Reshaping a minibinder against CrgA

A protein surface that mixes greasy and charged side chains poses an awkward problem: a partner has to cover the hydrophobic parts without cutting polar groups off from water and leaving them unpaired. This site on CrgA, a bacterial HTH-type transcriptional regulator, offered just such a mixture, spread over loops and strands.

The target sequence: MKTTIDELLAFAAVVDTGSITAAAEHLGLTVSATSRTLSRLEEKLQTTLLRRTTRRLELTEEGAAFLQHARAILSMMDEAEEQMAARRMRPFGRLRVDAATPFMLHVIVPLVEGFRLRYPEVELELNSNEGIIDLIEKRTDVAFRIGALKDSTLHARPIGTSRIRVLASPDYLQRHGTPTKVEQLAGHALLGFTQPDSLNDWPLRDNDGDTVHIKPTIASSSGETLRSLALAGQGIVCLSDFMTRADRQAGRLVPLFARQTLDVRQSINAVYYRNTALASRITCFVDHVVGVLGSKPFDEQT

The starting minibinder, 69 residues long: RDLTADELQREIREEFRDYRDFRDARVWRENGRLMIELRKRDGERQEMYTRRVNRDQLSRVFFQIAMYL

Co-folded model of the target and the binder:
Amino acid sequence: MKTTIDELLAFAAVVDTGSITAAAEHLGLTVSATSRTLSRLEEKLQTTLLRRTTRRLELTEEGAAFLQHARAILSMMDEAEEQMAARRMRPFGRLRVDAATPFMLHVIVPLVEGFRLRYPEVELELNSNEGIIDLIEKRTDVAFRIGALKDSTLHARPIGTSRIRVLASPDYLQRHGTPTKVEQLAGHALLGFTQPDSLNDWPLRDNDGDTVHIKPTIASSSGETLRSLALAGQGIVCLSDFMTRADRQAGRLVPLFARQTLDVRQSINAVYYRNTALASRITCFVDHVVGVLGSKPFDEQT
Amino acid sequence: RDLTADELQREIREEFRDYRDFRDARVWRENGRLMIELRKRDGERQEMYTRRVNRDQLSRVFFQIAMYL
């Protein structure tokens, strides 16, 4: 065997980053060492894999063909190393987790201490989807998604289901009256979502059906903002149990329309890349979440 | 070879055209980046970027996009 893993790593990194300089930084090598490693690979193969144009490196046809083999070999190597690390139960490295702010704050954050004590070598990065996402250099490793998943090549792991409820603060109700009929909502301040519009379909049975589409008096892109507005007495909201449990237990938010509210639930899943079996830190994190939360994590009866 | 913004836009539209929640994607170049805006059928938008994408990287790009659809 003429070629080395280091040569394959250098080649793939240069292709992935588009420059020898960026590849060298990613690899923890000097630019000159990276360049020499690529030259050795091409010399051993007696083939030009990359050619320089005016402002960038490009793959040759031979480079594209070899790249497929190089990626397969590197993937197998990563898989083997991850399997060995999994036997030791010592996952390490950066883990980038994405979740909407309410799920991050009310579900993920409370379990972080236990995870860090158990897996101190994992470097957690917790992101909510409020900024521009870097698709390649700072890719998300695992996302917690609320809602049905469909037609995805990602692995999806069920976390649980969470009921949605119509809620208001006692202070709001004292000032504006407690509605007892669904049609009375038209006289109240309603806290709803800017998007998607389907989140403004409240699970209330009325004469017209099993869903009432509200027009928000105040709208927000974040359920956490809507929760805070409801706690501040600014209106009636429909939010999921996972984010309101403490407020409901303390009486700071009270359910409305208990008899007219249908049992509508949001599914919650962890999603991650199918071929990241090499990423024991992902499976250990998801296992930790599932283990701490249990089988019916968002139900009232526990 | 690196894809142009128009080529990447076509590739994303083709890959996700049968996804229920996908409405459209727009791709443009800005300040040395390929900017990507996903538009979902429910009206939600998601912005993403990368510097370059070649055809060997498309599956990675598609997997990241799928996480947000």

Every structure here was computed, and every verdict on binding came from a prediction rather than a measurement. Each trial made one or more swaps in the template, meaning the best binder so far. At the start, the binder's third strand paired with the backbone of target I133 and L135, while its second helix lay against target T140, L154 and V271 through Y273.

1. Predicted engagement of the target by the T50Y/Y68K variant waned. Binder Y68 had hydrogen-bonded to target D98 and T140 and rested against I133, whereas binder T50 only grazed target I136. Losing the ring was a plausible cause, but the variant could not be placed reliably, and neither swap was tested alone.

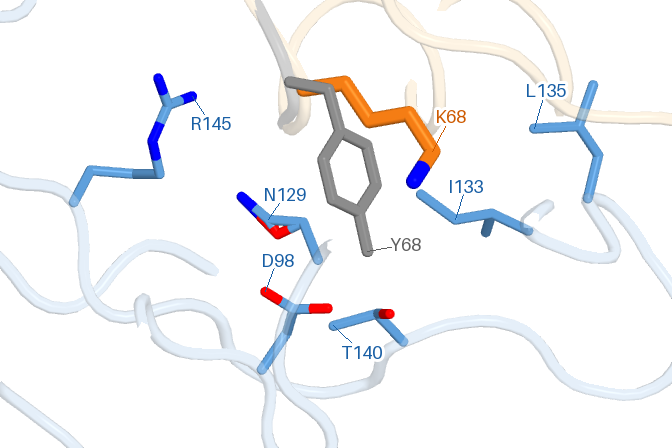
Y68K laid onto the template's pose near target D98, I133 and T140, with the old side chain gray, the new one orange and target residues blue. Only one of the repeated predictions is pictured each time, with dashes for its possible hydrogen bonds; some don't hold up in repeat predictions, and the text doesn't count them.

2. The modeling suggested that E47R, S59P and Y68W together loosened binding relative to the template. No dependable arrangement emerged. Binder S59 had made no lasting target contact, but proline could have disturbed its helix, and tryptophan lacked the hydroxyl of Y68.

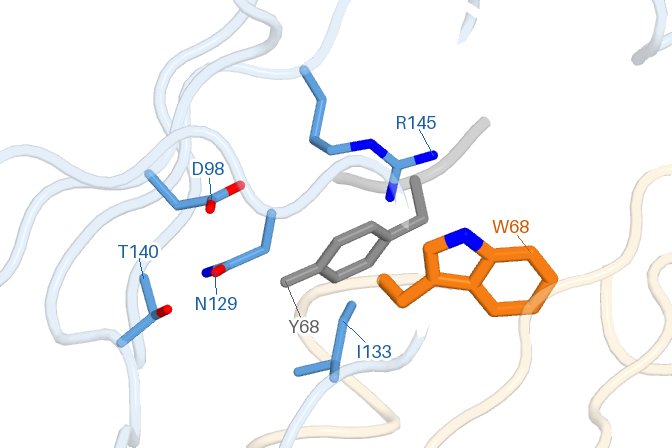
Y68W among target D98, N129, I133, T140 and R145.

3. Next came D42F, E44T and R60Q. Predicted binding was essentially unaffected, and the template stayed. In a binder loop, F42 kept contact with target P196 and added S198, while T44 only brushed target Q195. Q60 removed a positive charge near target R71, but binder Y68 lost its packing against target D98. Small gains and losses may have canceled.

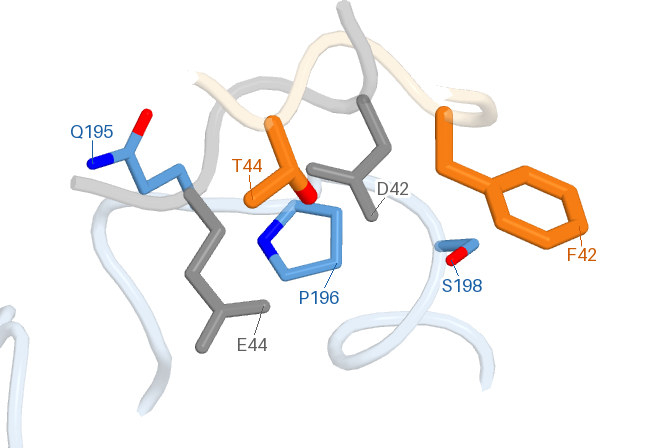
D42F and E44T beside target Q195, P196 and S198.

4. The E47I/Q64E/M67R variant was a weaker predicted binder than the template. Binder M67 had nestled among target T140, L154, V271 and Y272, and binder Q64 had hydrogen-bonded to the backbone of target T140. New charges probably suited this snug region poorly, although there was no trustworthy structure to confirm it.

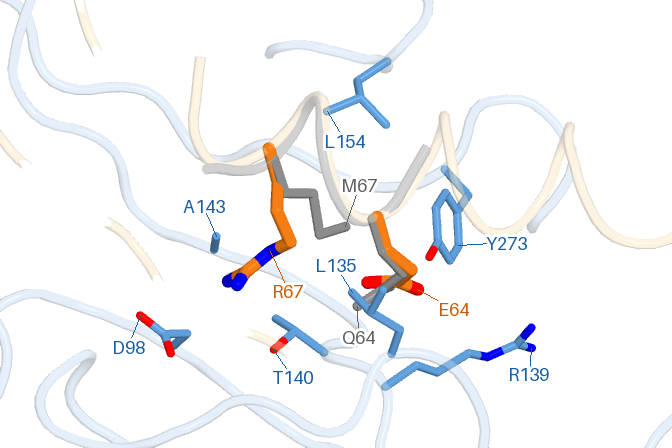
M67R and Q64E laid onto the template's pose, near target R139, T140 and L154.

5. In terms of predicted binding, I36V with Y68I was a step backward. Binder I36, on the second strand, had scarcely reached target L135. Isoleucine at 68 could not reproduce tyrosine's side-chain hydrogen bonds, which may have mattered, but the variant's placement was too uncertain to tell.

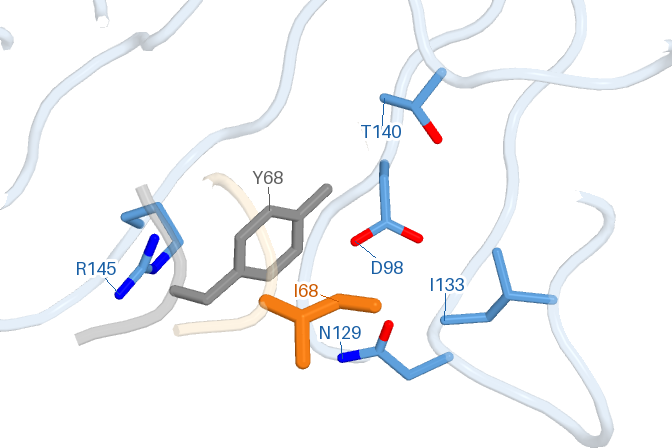
Y68I with target D98, I133 and T140 nearby.

6. Computed affinity after Y49F was about the same, so the template kept its tyrosine. This third-strand residue lost a hydrogen bond to target D134 but retained its packing against I132, I133 and D134 and its backbone pairing with I133 and L135. The hydroxyl therefore appeared dispensable.

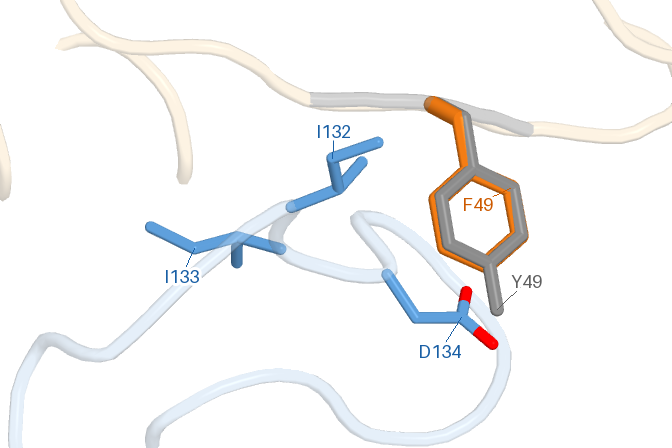
Y49F against target I132, I133 and D134, with the old binder laid onto the new pose.

7. With E44N, M48H and M67L, predicted engagement intensified, and this variant became the template. L67 kept contact with target T140 and V271 and traded L154 and Y272 for A143. H48 reached target I133 as well as L135, while N44 only skimmed target Q195. The whole binder shifted: its V61 and I65 met target I136 and L135, respectively, while its M35 and Q46 lost their packing and E47 lost its backbone bond to target I133. Branched leucine may have seated the helix better, but the credit belonged to the swaps as a group.

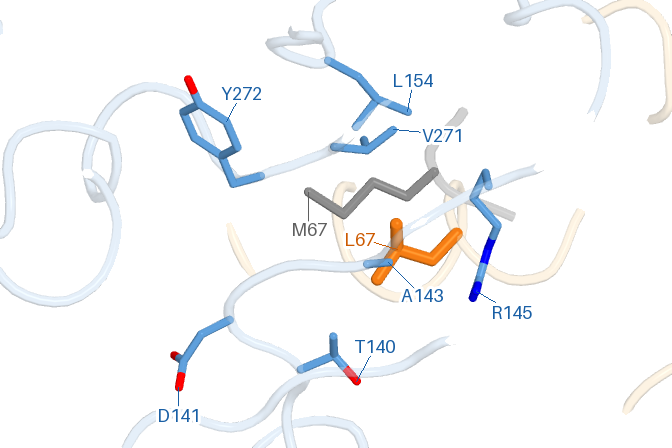
M67L surrounded by target T140, A143, L154 and V271.

8. The prediction indicated that E47I, T50K and F63V greatly loosened binding, leaving no reliable bound arrangement. Binder F63 had spread its ring across target L154, Y272 and Y273, a span that valine probably could not cover. The strand swaps, near target I132 and I136, may also have contributed.

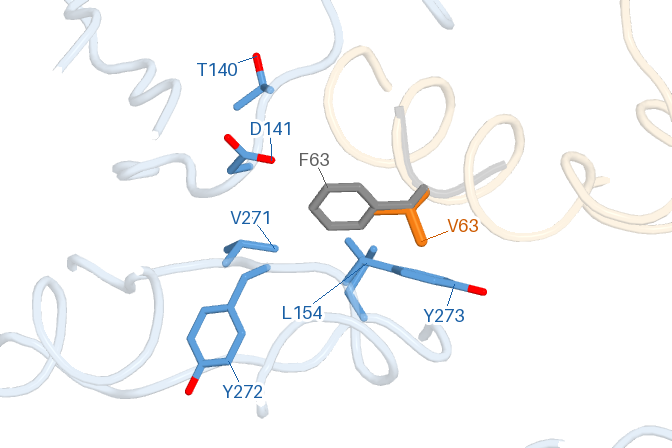
F63V laid onto the template's pose beside target L154, V271, Y272 and Y273.

9. Here Y68W was examined alone. It diminished predicted binding. Tyrosine had touched target N129 and I133 and hydrogen-bonded to T140, whereas tryptophan found no stable contact. Binder Q64 also lost its hold on target R139 and the T140 backbone, and binder L67 left target V271, suggesting that the larger ring unsettled its neighbors in this template.

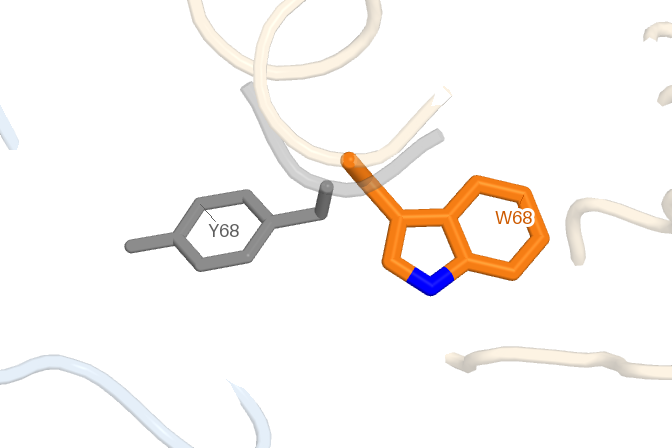
Y68W, with the old binder laid onto the new pose.

10. The E15Q/D21R/A66G variant was expected to bind more weakly than the template. Binder D21 had been a negative charge near target K150, and R21 instead brought a positive one close to target R145. G66 gave up most of alanine's contact with target L154 and may have made the helix floppier. Either change could explain the loss, while binder position 15 had no steady contact before or after.

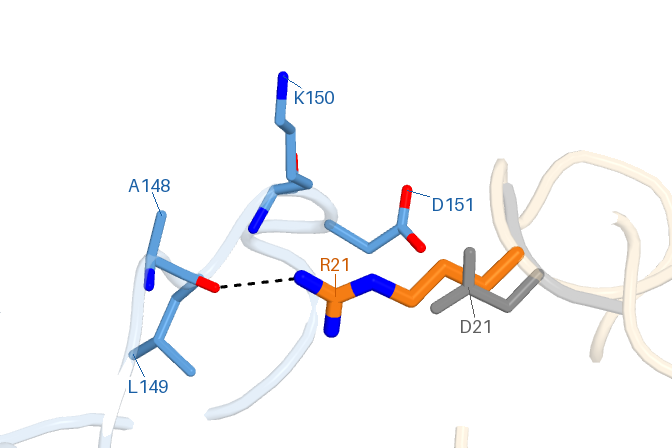
D21R next to target A148, L149, K150 and D151.

11. For modeled binding, I65V with L67D was a large step backward. Binder I65 had leaned on target L135, and binder L67 had sat among target T140, A143 and V271. The variant had no credible placement, but burying a carboxylate in leucine's largely nonpolar niche seemed a likelier problem than trimming isoleucine.

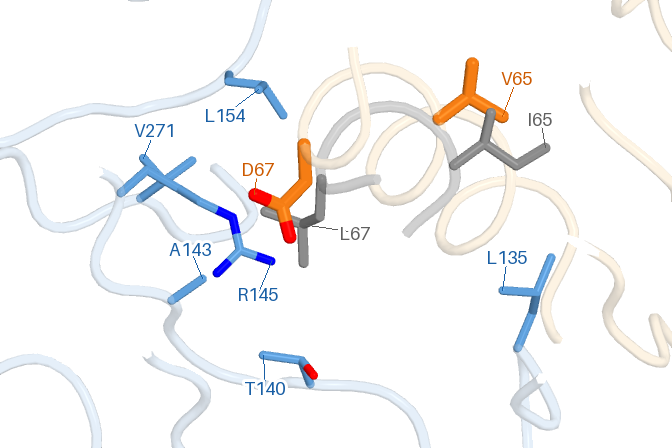
L67D and I65V laid onto the template's pose, near target L135, T140, A143 and V271.

12. Predicted affinity after E47R and R60M improved, and both swaps entered the template. Binder R60 had sat near the similarly charged target R139, whereas methionine lay against both R139 and I136. Replacing repulsion with packing was an attractive explanation, though not an isolated one. R47 kept glutamate's contact with target I132, and binder H48 and T50 gained hydrogen bonds to the target's I133 backbone and D134, respectively.

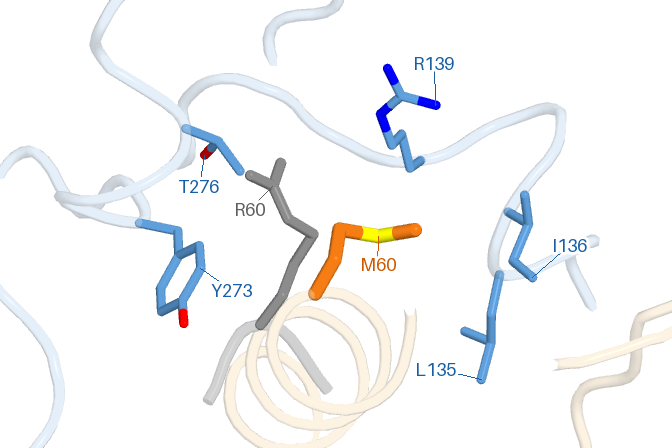
R60M alongside target I136, R139 and Y273.

13. Computed engagement by the F63N variant waned sharply. Asparagine still touched target L154 and Y273, even hydrogen-bonding to the latter, but no longer reached V271 or Y272. Binder H48, T50 and S59 also lost hydrogen bonds to the target. A new polar contact apparently could not replace the broad hydrophobic ring.

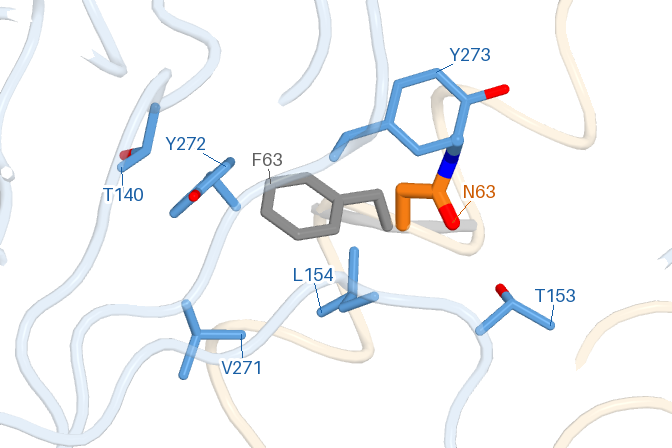
F63N among target L154, V271, Y272 and Y273.

14. The modeled complex suggested that T50V tightened binding, and the swap was carried forward. Valine gave up threonine's hydrogen bond to target D134 but stayed against I136. The two side chains have nearly the same strand-friendly shape, so a methyl group probably suited the neighboring isoleucine better than a hydroxyl had.

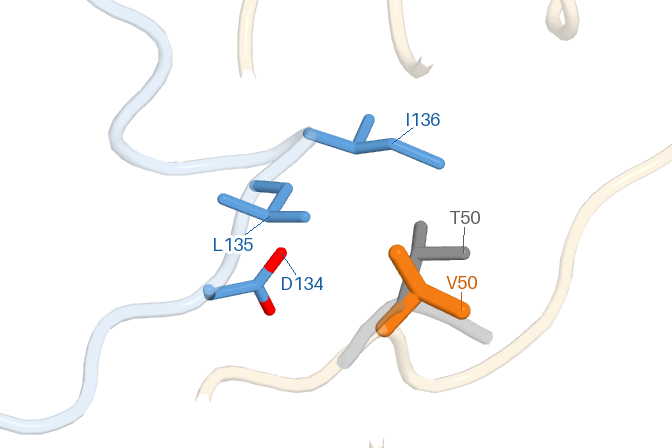
T50V beside target D134, L135 and I136.

15. This trial combined Y49F, A66F and Y68W. Predicted binding was much the same, and the template stood. F49 preserved the strand contacts, F66 met target L154 as alanine had, and W68 this time reached target N129 and I133. Binder R51 gained a salt bridge to target D134, perhaps offset by packing lost at binder Y19, D21 and I65.

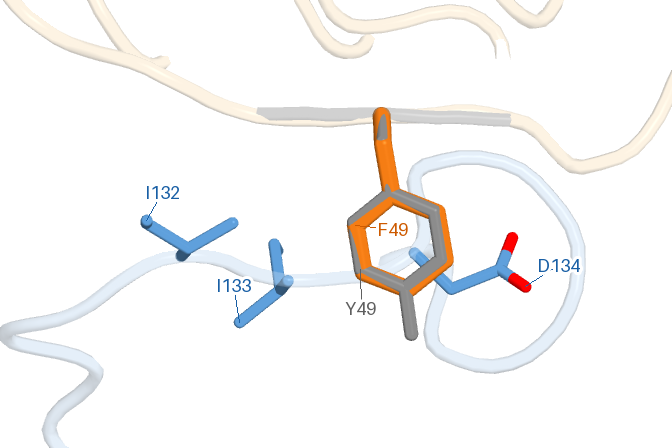
Y49F near target I132, I133 and D134, with the old binder laid onto the new pose.

16. The Y19F/F63R variant was a weaker predicted binder than the template. Of the target residues that F63 had covered, R63 retained only Y273. In the binder loop, F19 lost tyrosine's hydrogen bond to target T153 and most of its contact with D151. The result fitted a need for the ring at 63, though either swap could have contributed.

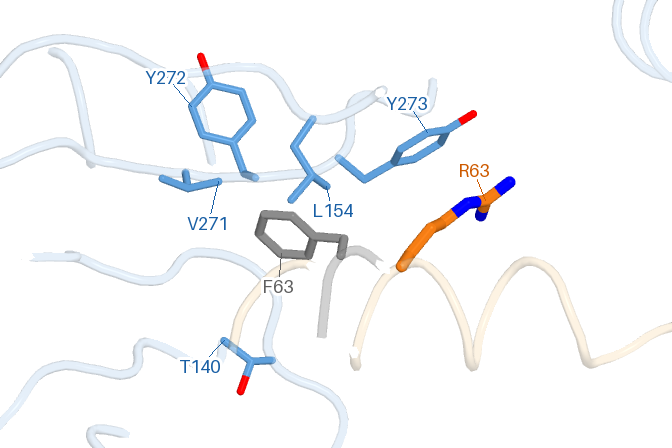
F63R with target L154, V271, Y272 and Y273.

17. In terms of computed binding, S59L, L67W and Y68L together were a setback. L59 replaced a hydrogen bond to target Y273 with simple packing. W67 reached target D98 but left V271, and L68 lost target I133, only grazing L135 and R145. Hydrophobic character alone was apparently no substitute for fit.

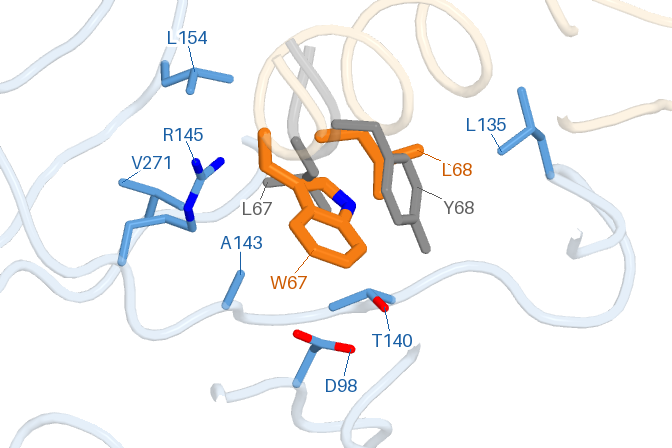
L67W and Y68L among target D98, L135, T140, A143, R145 and V271.

The best design overall was the template from trial 14, carrying E44N, E47R, M48H, T50V, R60M and M67L. It was predicted to bind far better than the starting design, and its interface was modeled with confidence.

Its sequence: RDLTADELQREIREEFRDYRDFRDARVWRENGRLMIELRKRDGNRQRHYVRRVNRDQLSMVFFQIALYL

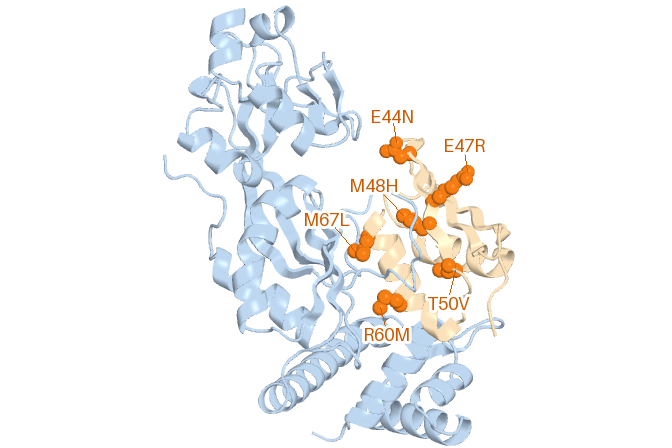
The whole final complex, with the target pale blue, the binder pale orange and the side chains that differ from the start as orange spheres.

The predictions favored a binder that held CrgA with both a strand and a helix. On the strand, binder Y49 paired with the backbone of target I133 and L135, and phenylalanine served about equally well. Binder position 50 preferred a small, branched hydrophobe against target I136. Binder H48 supplied packing and a hydrogen bond, although its contribution was never isolated.

On the helix, the predictions favored a hydrophobic aromatic ring at 63, covering target L154 and V271 through Y273. Combined swaps also pointed to leucine at 67, an uncharged side chain at 60 beside target R139, and a retained Q64 bonding to the target's T140 backbone. Tyrosine was the safest choice at 68, where tryptophan was tolerated in only one combination. The changes to avoid were small or polar replacements at 63 and, less certainly, charges at 67, positive residues near target R139 or R145, and proline or glycine within the binding helix.